# Substitutions in a minibinder against UPF0102 protein ENP65_01200

A tryptophan on a target helix, flanked in sequence by arginines, was the landmark of this site. The target was the UPF0102 protein ENP65_01200 from a Dehalococcoidia bacterium, and the sequence shown may be one domain of it.

Target sequence: MSRTGEAGRQAERAARDYLVGQGYTVREVNFRTRLGEVDIIAEKDGCVVFVEVRARRAGGLAGPAESVTPRKLWRLVQAALEYRANRPELPPQVRFDFIGVELDGAGRPRRLDHIENILEAPPGLI

Starting binder, a 66-residue minibinder: SKEEKLRKNFKSLNFLLYIVLEPVVKLYKGAKSKKEREEIEEEGEEAIALIEKDFERRIRRILEEQ

Computed backbone of the complex, before any changes:
């Protein structure tokens, strides 16, 4: 079971590097509240982006439709509400993204899929 | 295909979450104390639990189809 946590950390590092390479500023990683959690909080072009990261071995499911549950989406929303509550300087635009990372046997990323805007919340709700 | 059905199921989940979550989020943003926010979070947990089992059942059904 500790191997699952290691794969998650490796995927998270890969996702962070990818986002930085795409021009995002990473604000926080592994943000947790009482009921919420999000793997990466990033910012780009006036948008705060809350990112769920999933690790996969070769041949695993990679998309949000196959791996993101109602519970996970709710936890992302709760994290976003908490994160913004005391940070009025944040830009008002919010987005929720998914990054799937396929790792090889040595833990190196082989493929990364970035899916933007996986939760279409009403404007201004969050 | 299974992929198409999974995508449609995820899209309907998004819509259902919006309906369920919007009132909870609005109450949360209007709450006056940490205690009130925590109570509203628990209401959200209960609402999510109701739809979570239905979502998991739908996914299982799709994955078991030919």
């Amino acid at each position: 079971m500790s191997r699952t946590g290691e794969a998650g950390r490796q995927a998270e590092r890969a996702a962070r590097d990818y986002l930085v390479g795409q021009g995002y500023t990473v604000r926080e990683v592994n943000f947790r509240t009482r009921l919420g959690e999000v793997d990466i909080i990033a910012e780009k072009d006036g948008c705060v982006v809350f990112v769920e990261v999933r690790a996969r071995r070769a041949g695993g499911l990679a998309g949000p439709a196959e791996s993101v549950t109602p519970r996970k989406l709710w936890r992302l929303v709760q994290a976003a509400l908490e994160y913004r509550a005391n940070r009025p300087e944040l830009p008002p635009q919010v987005r929720f993204d998914f990054i799937g990372v396929e790792l090889d046997g040595a833990g190196r990323p082989r493929r990364l899929d970035h899916i933007e805007n996986i939760l279409e919340a009403p404007p201004g709700l969050i | 295909s299974k992929e198409e059905k999974l995508r449609k199921n995820f899209k309907s989940l998004n819509f259902l979450l919006y309906i369920v979550l919007e009132p909870v989020v609005k109450l949360y943003k209007g709450a006056k104390s940490k205690k009130e926010r925590e109570e509203i979070e628990e209401e959200g947990e209960e609402a999510i639990a109701l739809i979570e089992k239905d979502f998991e059942r739908r996914i299982r059904r799709i994955l078991e189809e030919q």

All structures and outcomes here were computed, and none was measured by experiment.

The binder met that tryptophan, W74, with both of its helices. Helix 1 also reached the target's L73, L81 and the loop from I118 to I126, while helix 2 faced the target's R34 and R71. Each trial was built on the incumbent, the best design up to that point, and compared with it.

## Trial 1: A49D

Relative to the starting design, A49D made the binder a better predicted binder of the target. On helix 2, alanine had only grazed the target's R71, whereas aspartate formed a salt bridge with it, and binder E52 shifted from that arginine's charged group to its backbone. Extra negative charge near R71 probably helped. D49 was carried forward.

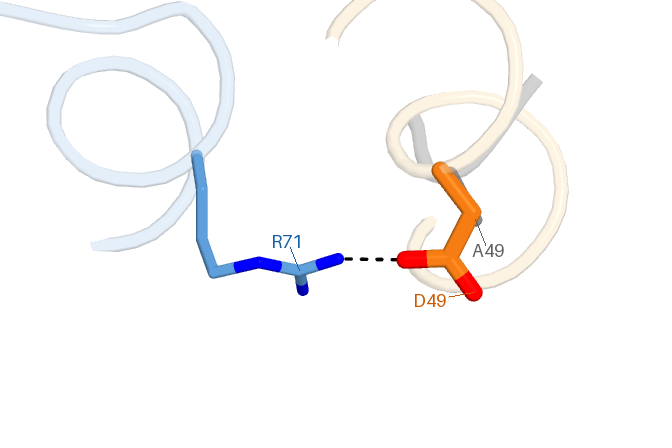
A49D beside target R71, with the old side chain in gray, the new one in orange and target residues in blue. Dashes in these pictures mark polar contacts in a single prediction; the text counts only contacts that most of the models share.

## Trial 2: K29Q, E38M and E52T

The binder was altered by K29Q, E38M and E52T, and its predicted grip on the target loosened. No reliable binding arrangement emerged. Binder K29 had hydrogen-bonded to the backbone of target G124 and L125, E38 had paired with target R34, and E52 had bonded to the R71 backbone. All three charges went together, so none could be singled out. The incumbent stayed.

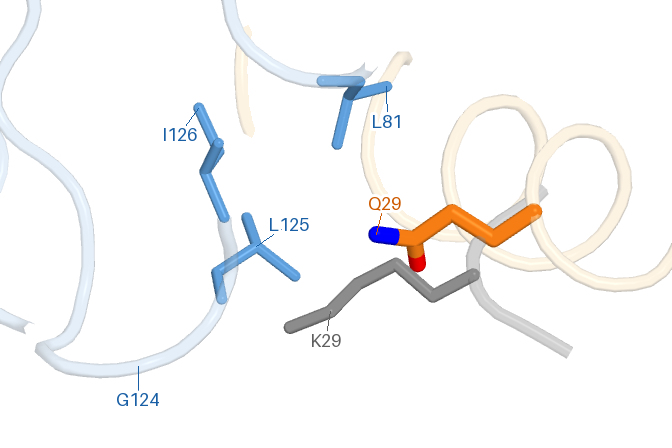
K29Q with target L81, G124, L125 and I126.

## Trial 3: N14Q, G44A and I48V

Owing to N14Q, G44A and I48V, the modelled complex strengthened. On helix 2, alanine settled against target W74, which glycine had hardly reached, and the smaller valine still met target P70, R71 and W74. On helix 1, Q14 kept the hydrogen bond to the target's I118 backbone but lost contact with L119 and E120. Binder Y28 gained a hydrogen bond to target Q78.

A better fit around the tryptophan and alanine's preference for helices were plausible reasons, though no substitution was isolated. All three were kept.

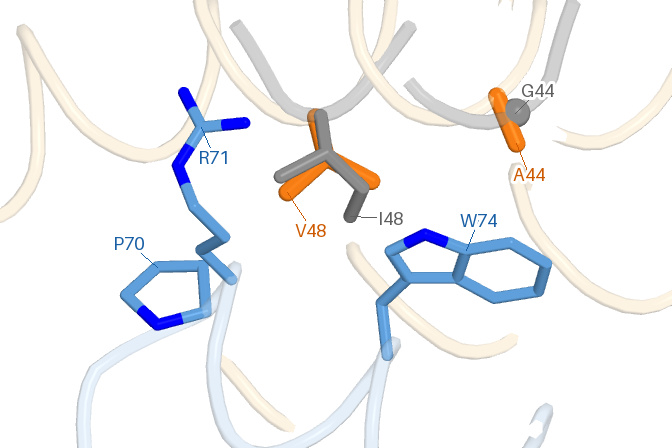
I48V and G44A with target P70, R71 and W74.

## Trial 4: E45I, V48E and F55I

Following E45I, V48E and F55I, the complex was predicted to be far less stable, and the binder could not be placed with confidence. Binder E45 had formed salt bridges with target R71 and R75 and a hydrogen bond with W74, none of which an isoleucine side chain can make. V48E put charge into a largely nonpolar contact, and F55I removed a ring from target P70. Any of these could have contributed, and none was kept.

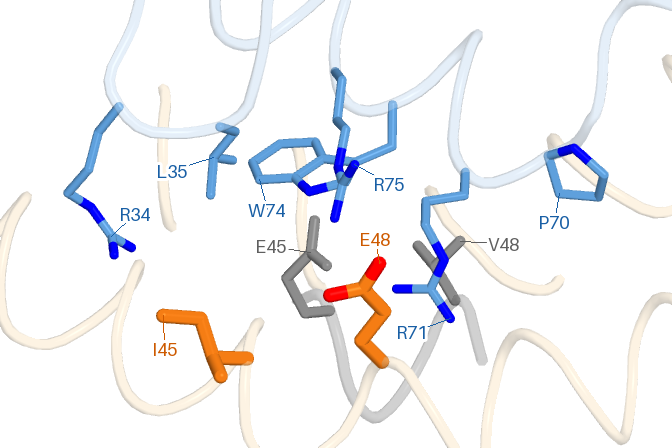
V48E and E45I laid onto the earlier design's pose, with target R34, L35, P70, R71, W74 and R75.

## Trial 5: F10W, E22K and V24T

Relative to the incumbent, F10W, E22K and V24T made the design a much poorer predicted binder, with no dependable model of the complex. On helix 1, F10 had nestled among target P64, A65, L73 and I118, E22 had touched L125, and V24 had rested on W74. A bulkier ring, a reversed charge and a hydroxyl beside the tryptophan were all possible causes. The set was dropped.

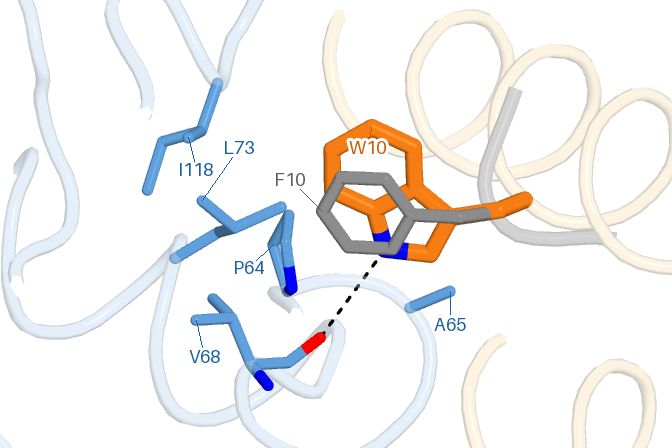
F10W with target P64, A65, V68, L73 and I118.

## Trial 6: L17K, E38D and D49E

The binder was altered by L17K, E38D and D49E. Its predicted grip loosened greatly, and its position became uncertain. The acids facing target R34 and R71 changed only in length, but lysine replaced a leucine that had lain against target P70 and L73. Charge on that nonpolar surface was the likeliest cause, although it was not tested alone. The incumbent remained.

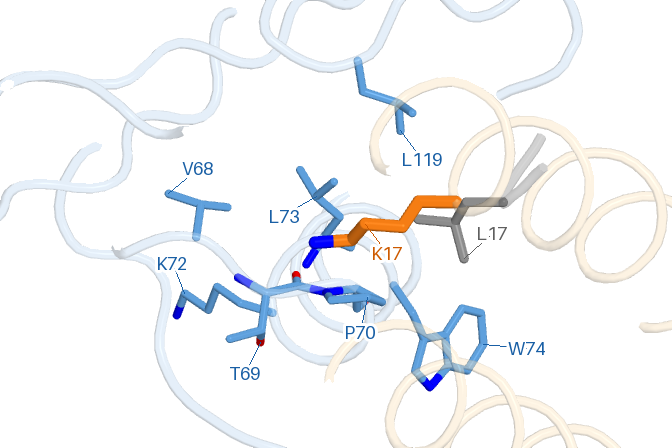
L17K laid onto the earlier design's pose, with target V68, T69, P70, K72, L73, W74 and L119.

## Trial 7: Y18L, E38K and E52D

Owing to Y18L, E38K and E52D, the modelled complex weakened. Binder position 18 traded target P122 and L125 for L119, E120 and A121, while D52 preserved the contacts with target P70 and the R71 backbone. K38 only brushed target R34, where it brought positive charge toward an arginine. Repulsion was a possible explanation, but this trial could not separate the substitutions. The variant was set aside.

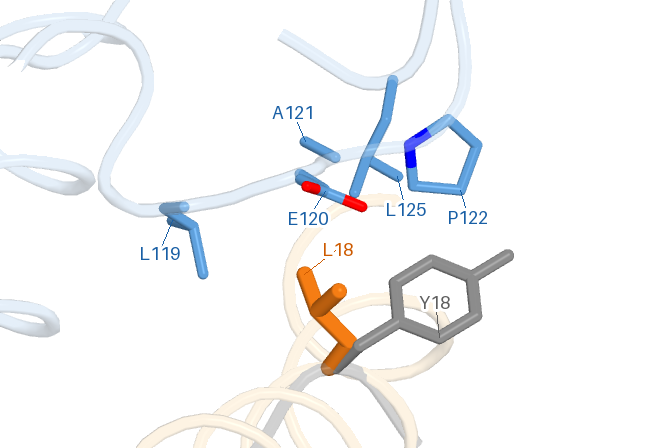
Y18L with target L119, E120, A121, P122 and L125.

## Trial 8: L13M

Following L13M, the complex was predicted to be more stable. Methionine on helix 1 touched the same target residues as leucine, P70 and L73, so the contacts did not readily explain the gain. Its flexible, unbranched chain may have fitted them more closely. Binder Q14 also regained target L119, and Y28 leaned onto target Q78. M13 joined the incumbent.

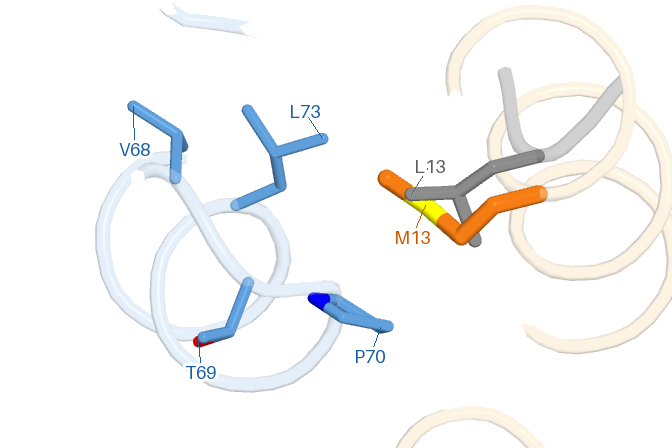
L13M with target V68, T69, P70 and L73.

## Trial 9: V24Q

Relative to the incumbent, V24Q made the design a far poorer predicted binder. Valine had pressed against target W74, but glutamine found no lasting partner, and binder Y28 lost its hold on target Q78. The tryptophan appeared to need a compact nonpolar neighbour here, a reading that also fitted the threonine in trial 5. V24 stayed.

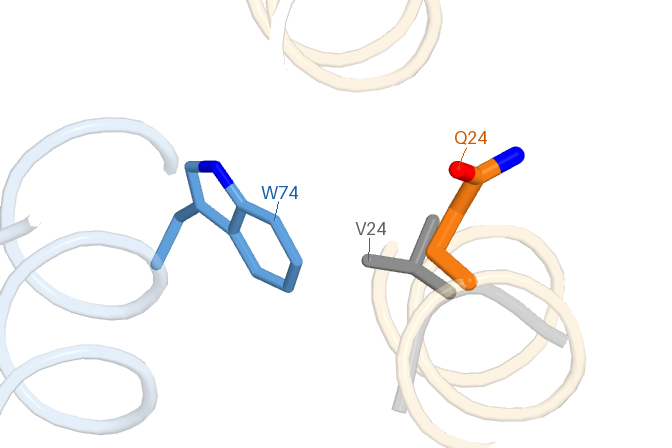
V24Q beside target W74.

## Trial 10: A44N

The binder was altered by A44N, and its predicted grip loosened sharply. Asparagine gave up alanine's contact with target W74 and made no persistent replacement. Binder Y28 again left target Q78, and K29 left target L81. A larger polar group probably fitted badly where helix 2 approached the tryptophan. A44 was retained.

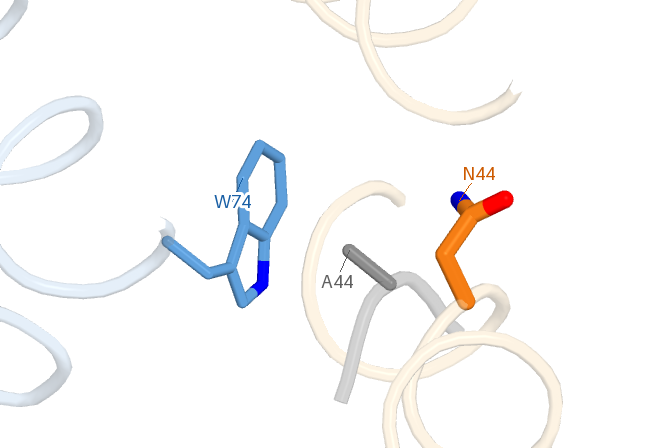
A44N beside target W74.

## Trial 11: F55Y

With F55Y, the modelled complex stayed about as strong as before. The ring on helix 2 still lay against target P70, and its new hydroxyl bonded to the backbone of target A65. That bond brought no clear gain, perhaps because it replaced bonds to water or because binder F10 and Q14 lost nonpolar contacts. The incumbent kept F55.

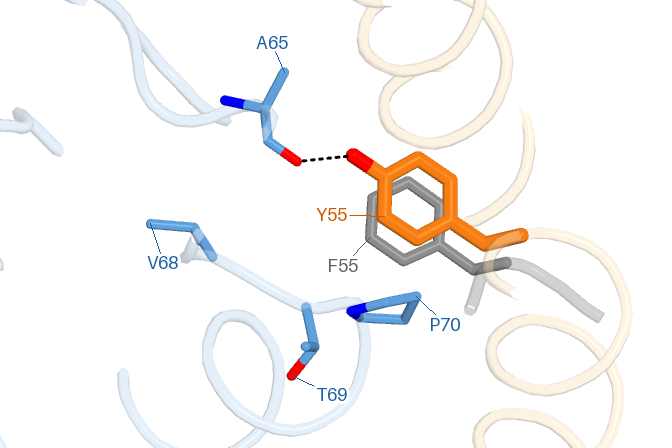
F55Y with target A65, V68, T69 and P70.

## Trial 12: Y18L

Following Y18L, this time alone, the complex was predicted to be more stable. Tyrosine had touched target A121, P122 and L125, whereas leucine met L119 and A121. A smaller aliphatic chain apparently suited this nonpolar stretch of loop. The result suggested that the other substitutions had masked a benefit in trial 7, although the incumbent had since gained M13. L18 was carried forward.

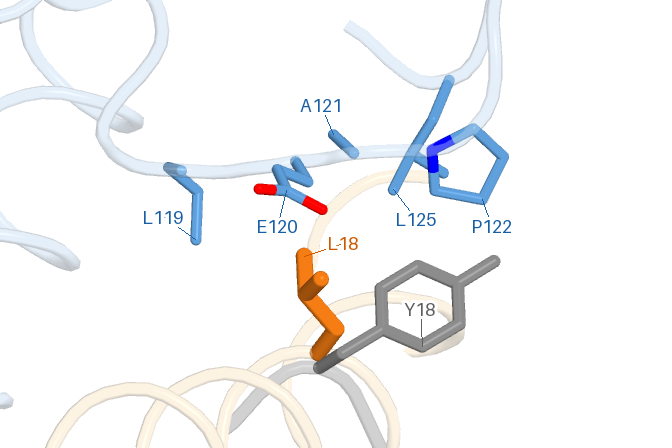
Y18L with target L119, E120, A121, P122 and L125.

## Trial 13: E52D

Relative to the incumbent, E52D gave a roughly equivalent predicted binder. The shorter acid lost the salt bridge to target R71 but kept the bond to its backbone and the contact with P70, and it hydrogen-bonded to target T69. Either acid seemed adequate, which left E38K as the main suspect in trial 7. E52 stayed.

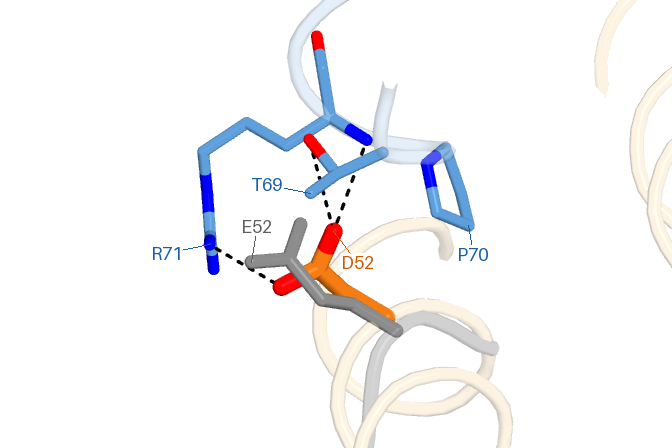
E52D with target T69, P70 and R71.

## Trial 14: E64A

The binder was altered by E64A, and its predicted grip was kept much as it was. Near the end of helix 2, neither side chain engaged the target consistently, which probably explained the indifference. The substitution was not adopted.

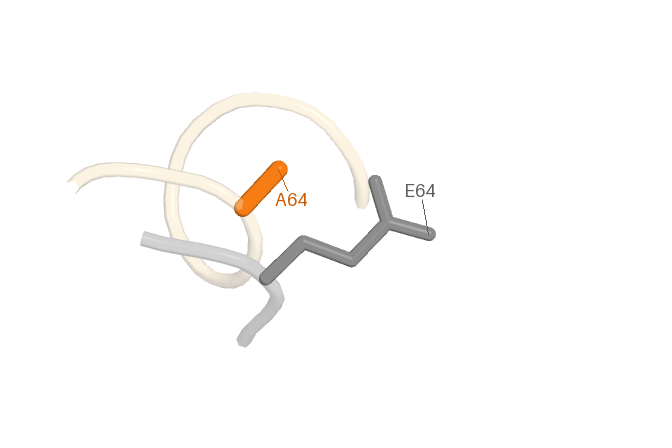
E64A, with no target residue close enough to be drawn.

## Trial 15: L6K, V24Q and R58N

Owing to L6K, V24Q and R58N, the modelled complex weakened greatly. Binder L6 had only skimmed target A65, and K6 formed a salt bridge with target E66. Position 58 stayed clear of the target with either residue. Q24 again lost target W74, and its effect alone in trial 9 could account for this result, leaving the value of the new salt bridge unknown. None was kept.

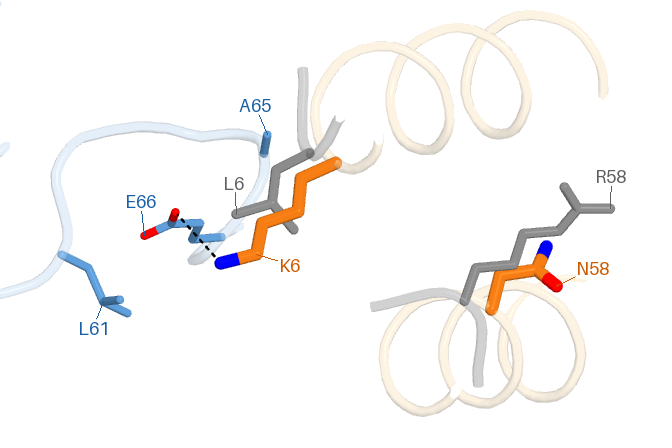
L6K and R58N with target L61, A65 and E66.

## Trial 16: E45D

Following E45D, the complex was predicted to be less stable. Aspartate kept the hydrogen bond to target W74 but lost the salt bridges to R71 and R75 and the contact with L35. Binder Y28 also let go of target Q78. Since the charge was unchanged, glutamate's longer reach was probably what mattered. E45 remained.

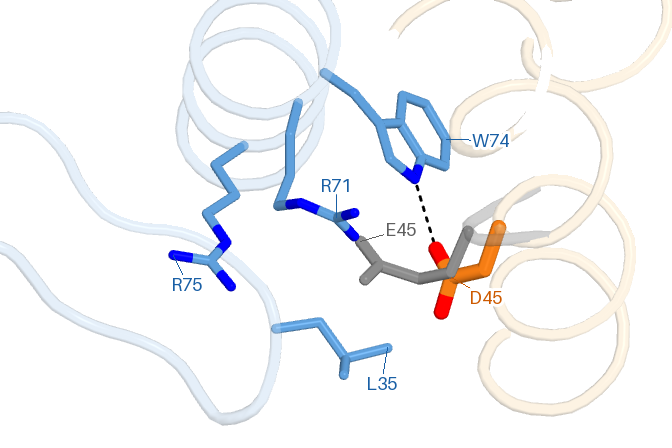
E45D with target L35, R71, W74 and R75.

## Trial 17: D49E

Relative to the incumbent, D49E left predicted binding about the same. Glutamate made only glancing contact with target R71, in place of aspartate's salt bridge. The gain in trial 1 may therefore have come more from nearby negative charge than from an exact pairing. D49 was retained.

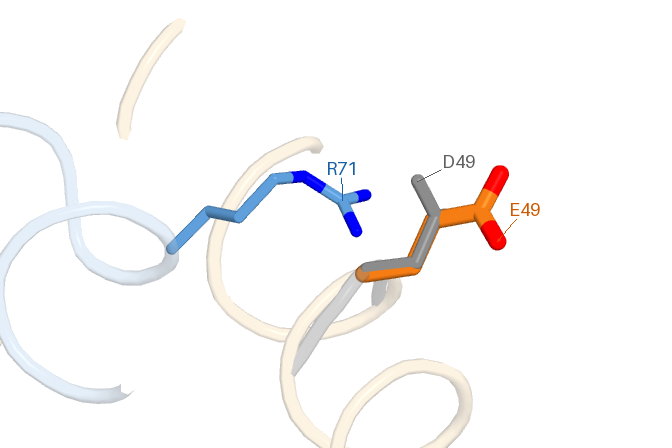
D49E beside target R71.

## Trial 18: K29R, E38R and A44S

The binder was altered by K29R, E38R and A44S, and its predicted grip loosened. R29 still touched target L81, but its backbone partners shifted from target L125 and I126 to G124 and L125. S44 stayed against target W74 and added a hydrogen bond, while R38 placed a like charge close to target R34. Repulsion there would agree with trial 7, though it was not isolated. The incumbent stood.

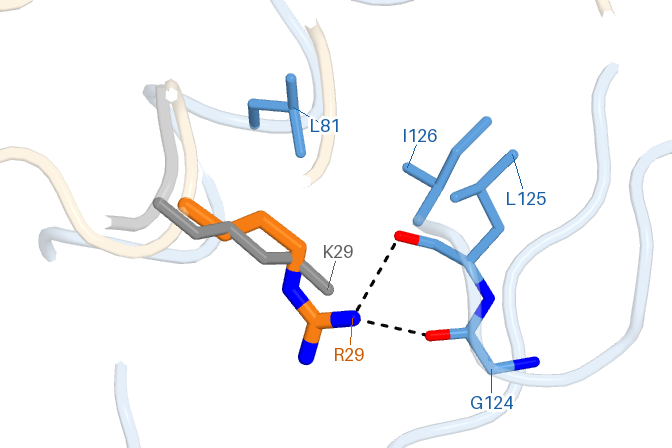
K29R with target L81, G124, L125 and I126.

## The resulting design

The best design was the incumbent from trial 12, carrying L13M, N14Q, Y18L, G44A, I48V and A49D. It was predicted to bind far better than the start, with a confidently modelled interface.

Final sequence: SKEEKLRKNFKSMQFLLLIVLEPVVKLYKGAKSKKEREEIEEEAEEAVDLIEKDFERRIRRILEEQ

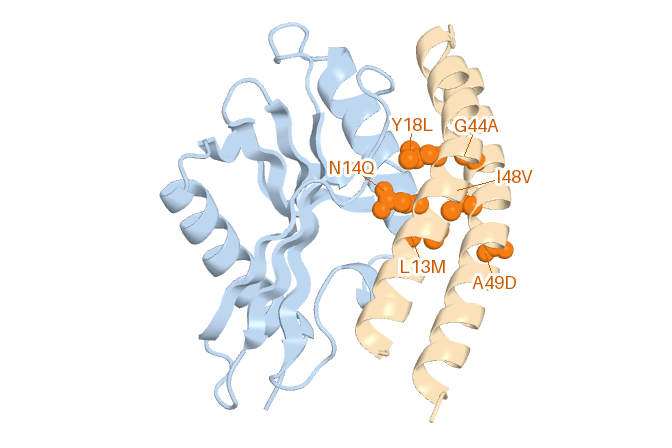
The whole final complex, with the target in pale blue, the binder in pale orange and side chains that differ from the start as orange spheres.

## What this target wanted from a binder

The predictions favoured a close nonpolar surround for target W74, supplied by binder L21, V24, A44 and V48, with the firmest evidence at positions 24 and 44. Binder F10, M13, L17 and F55 covered the patch around target P70 and L73, and L18 met target L119 and A121. Methionine was preferred to leucine at 13 and leucine to tyrosine at 18, while either phenylalanine or tyrosine served at 55.

Facing target R71 and R75, the predictions favoured acids: glutamate at binder position 45, and either glutamate or aspartate at 49 and 52. Binder E38 and E41 faced target R34. Binder Q14 and K29 bonded to the backbone of the target's C-terminal loop, and Y28 to target Q78, though none of these five was varied alone.

The clearest things to avoid were polar amides at binder positions 24 and 44 and a shortened acid at 45. Charge at 17 or 48 and a basic residue at 38 also looked unfavourable, but only in combined substitutions.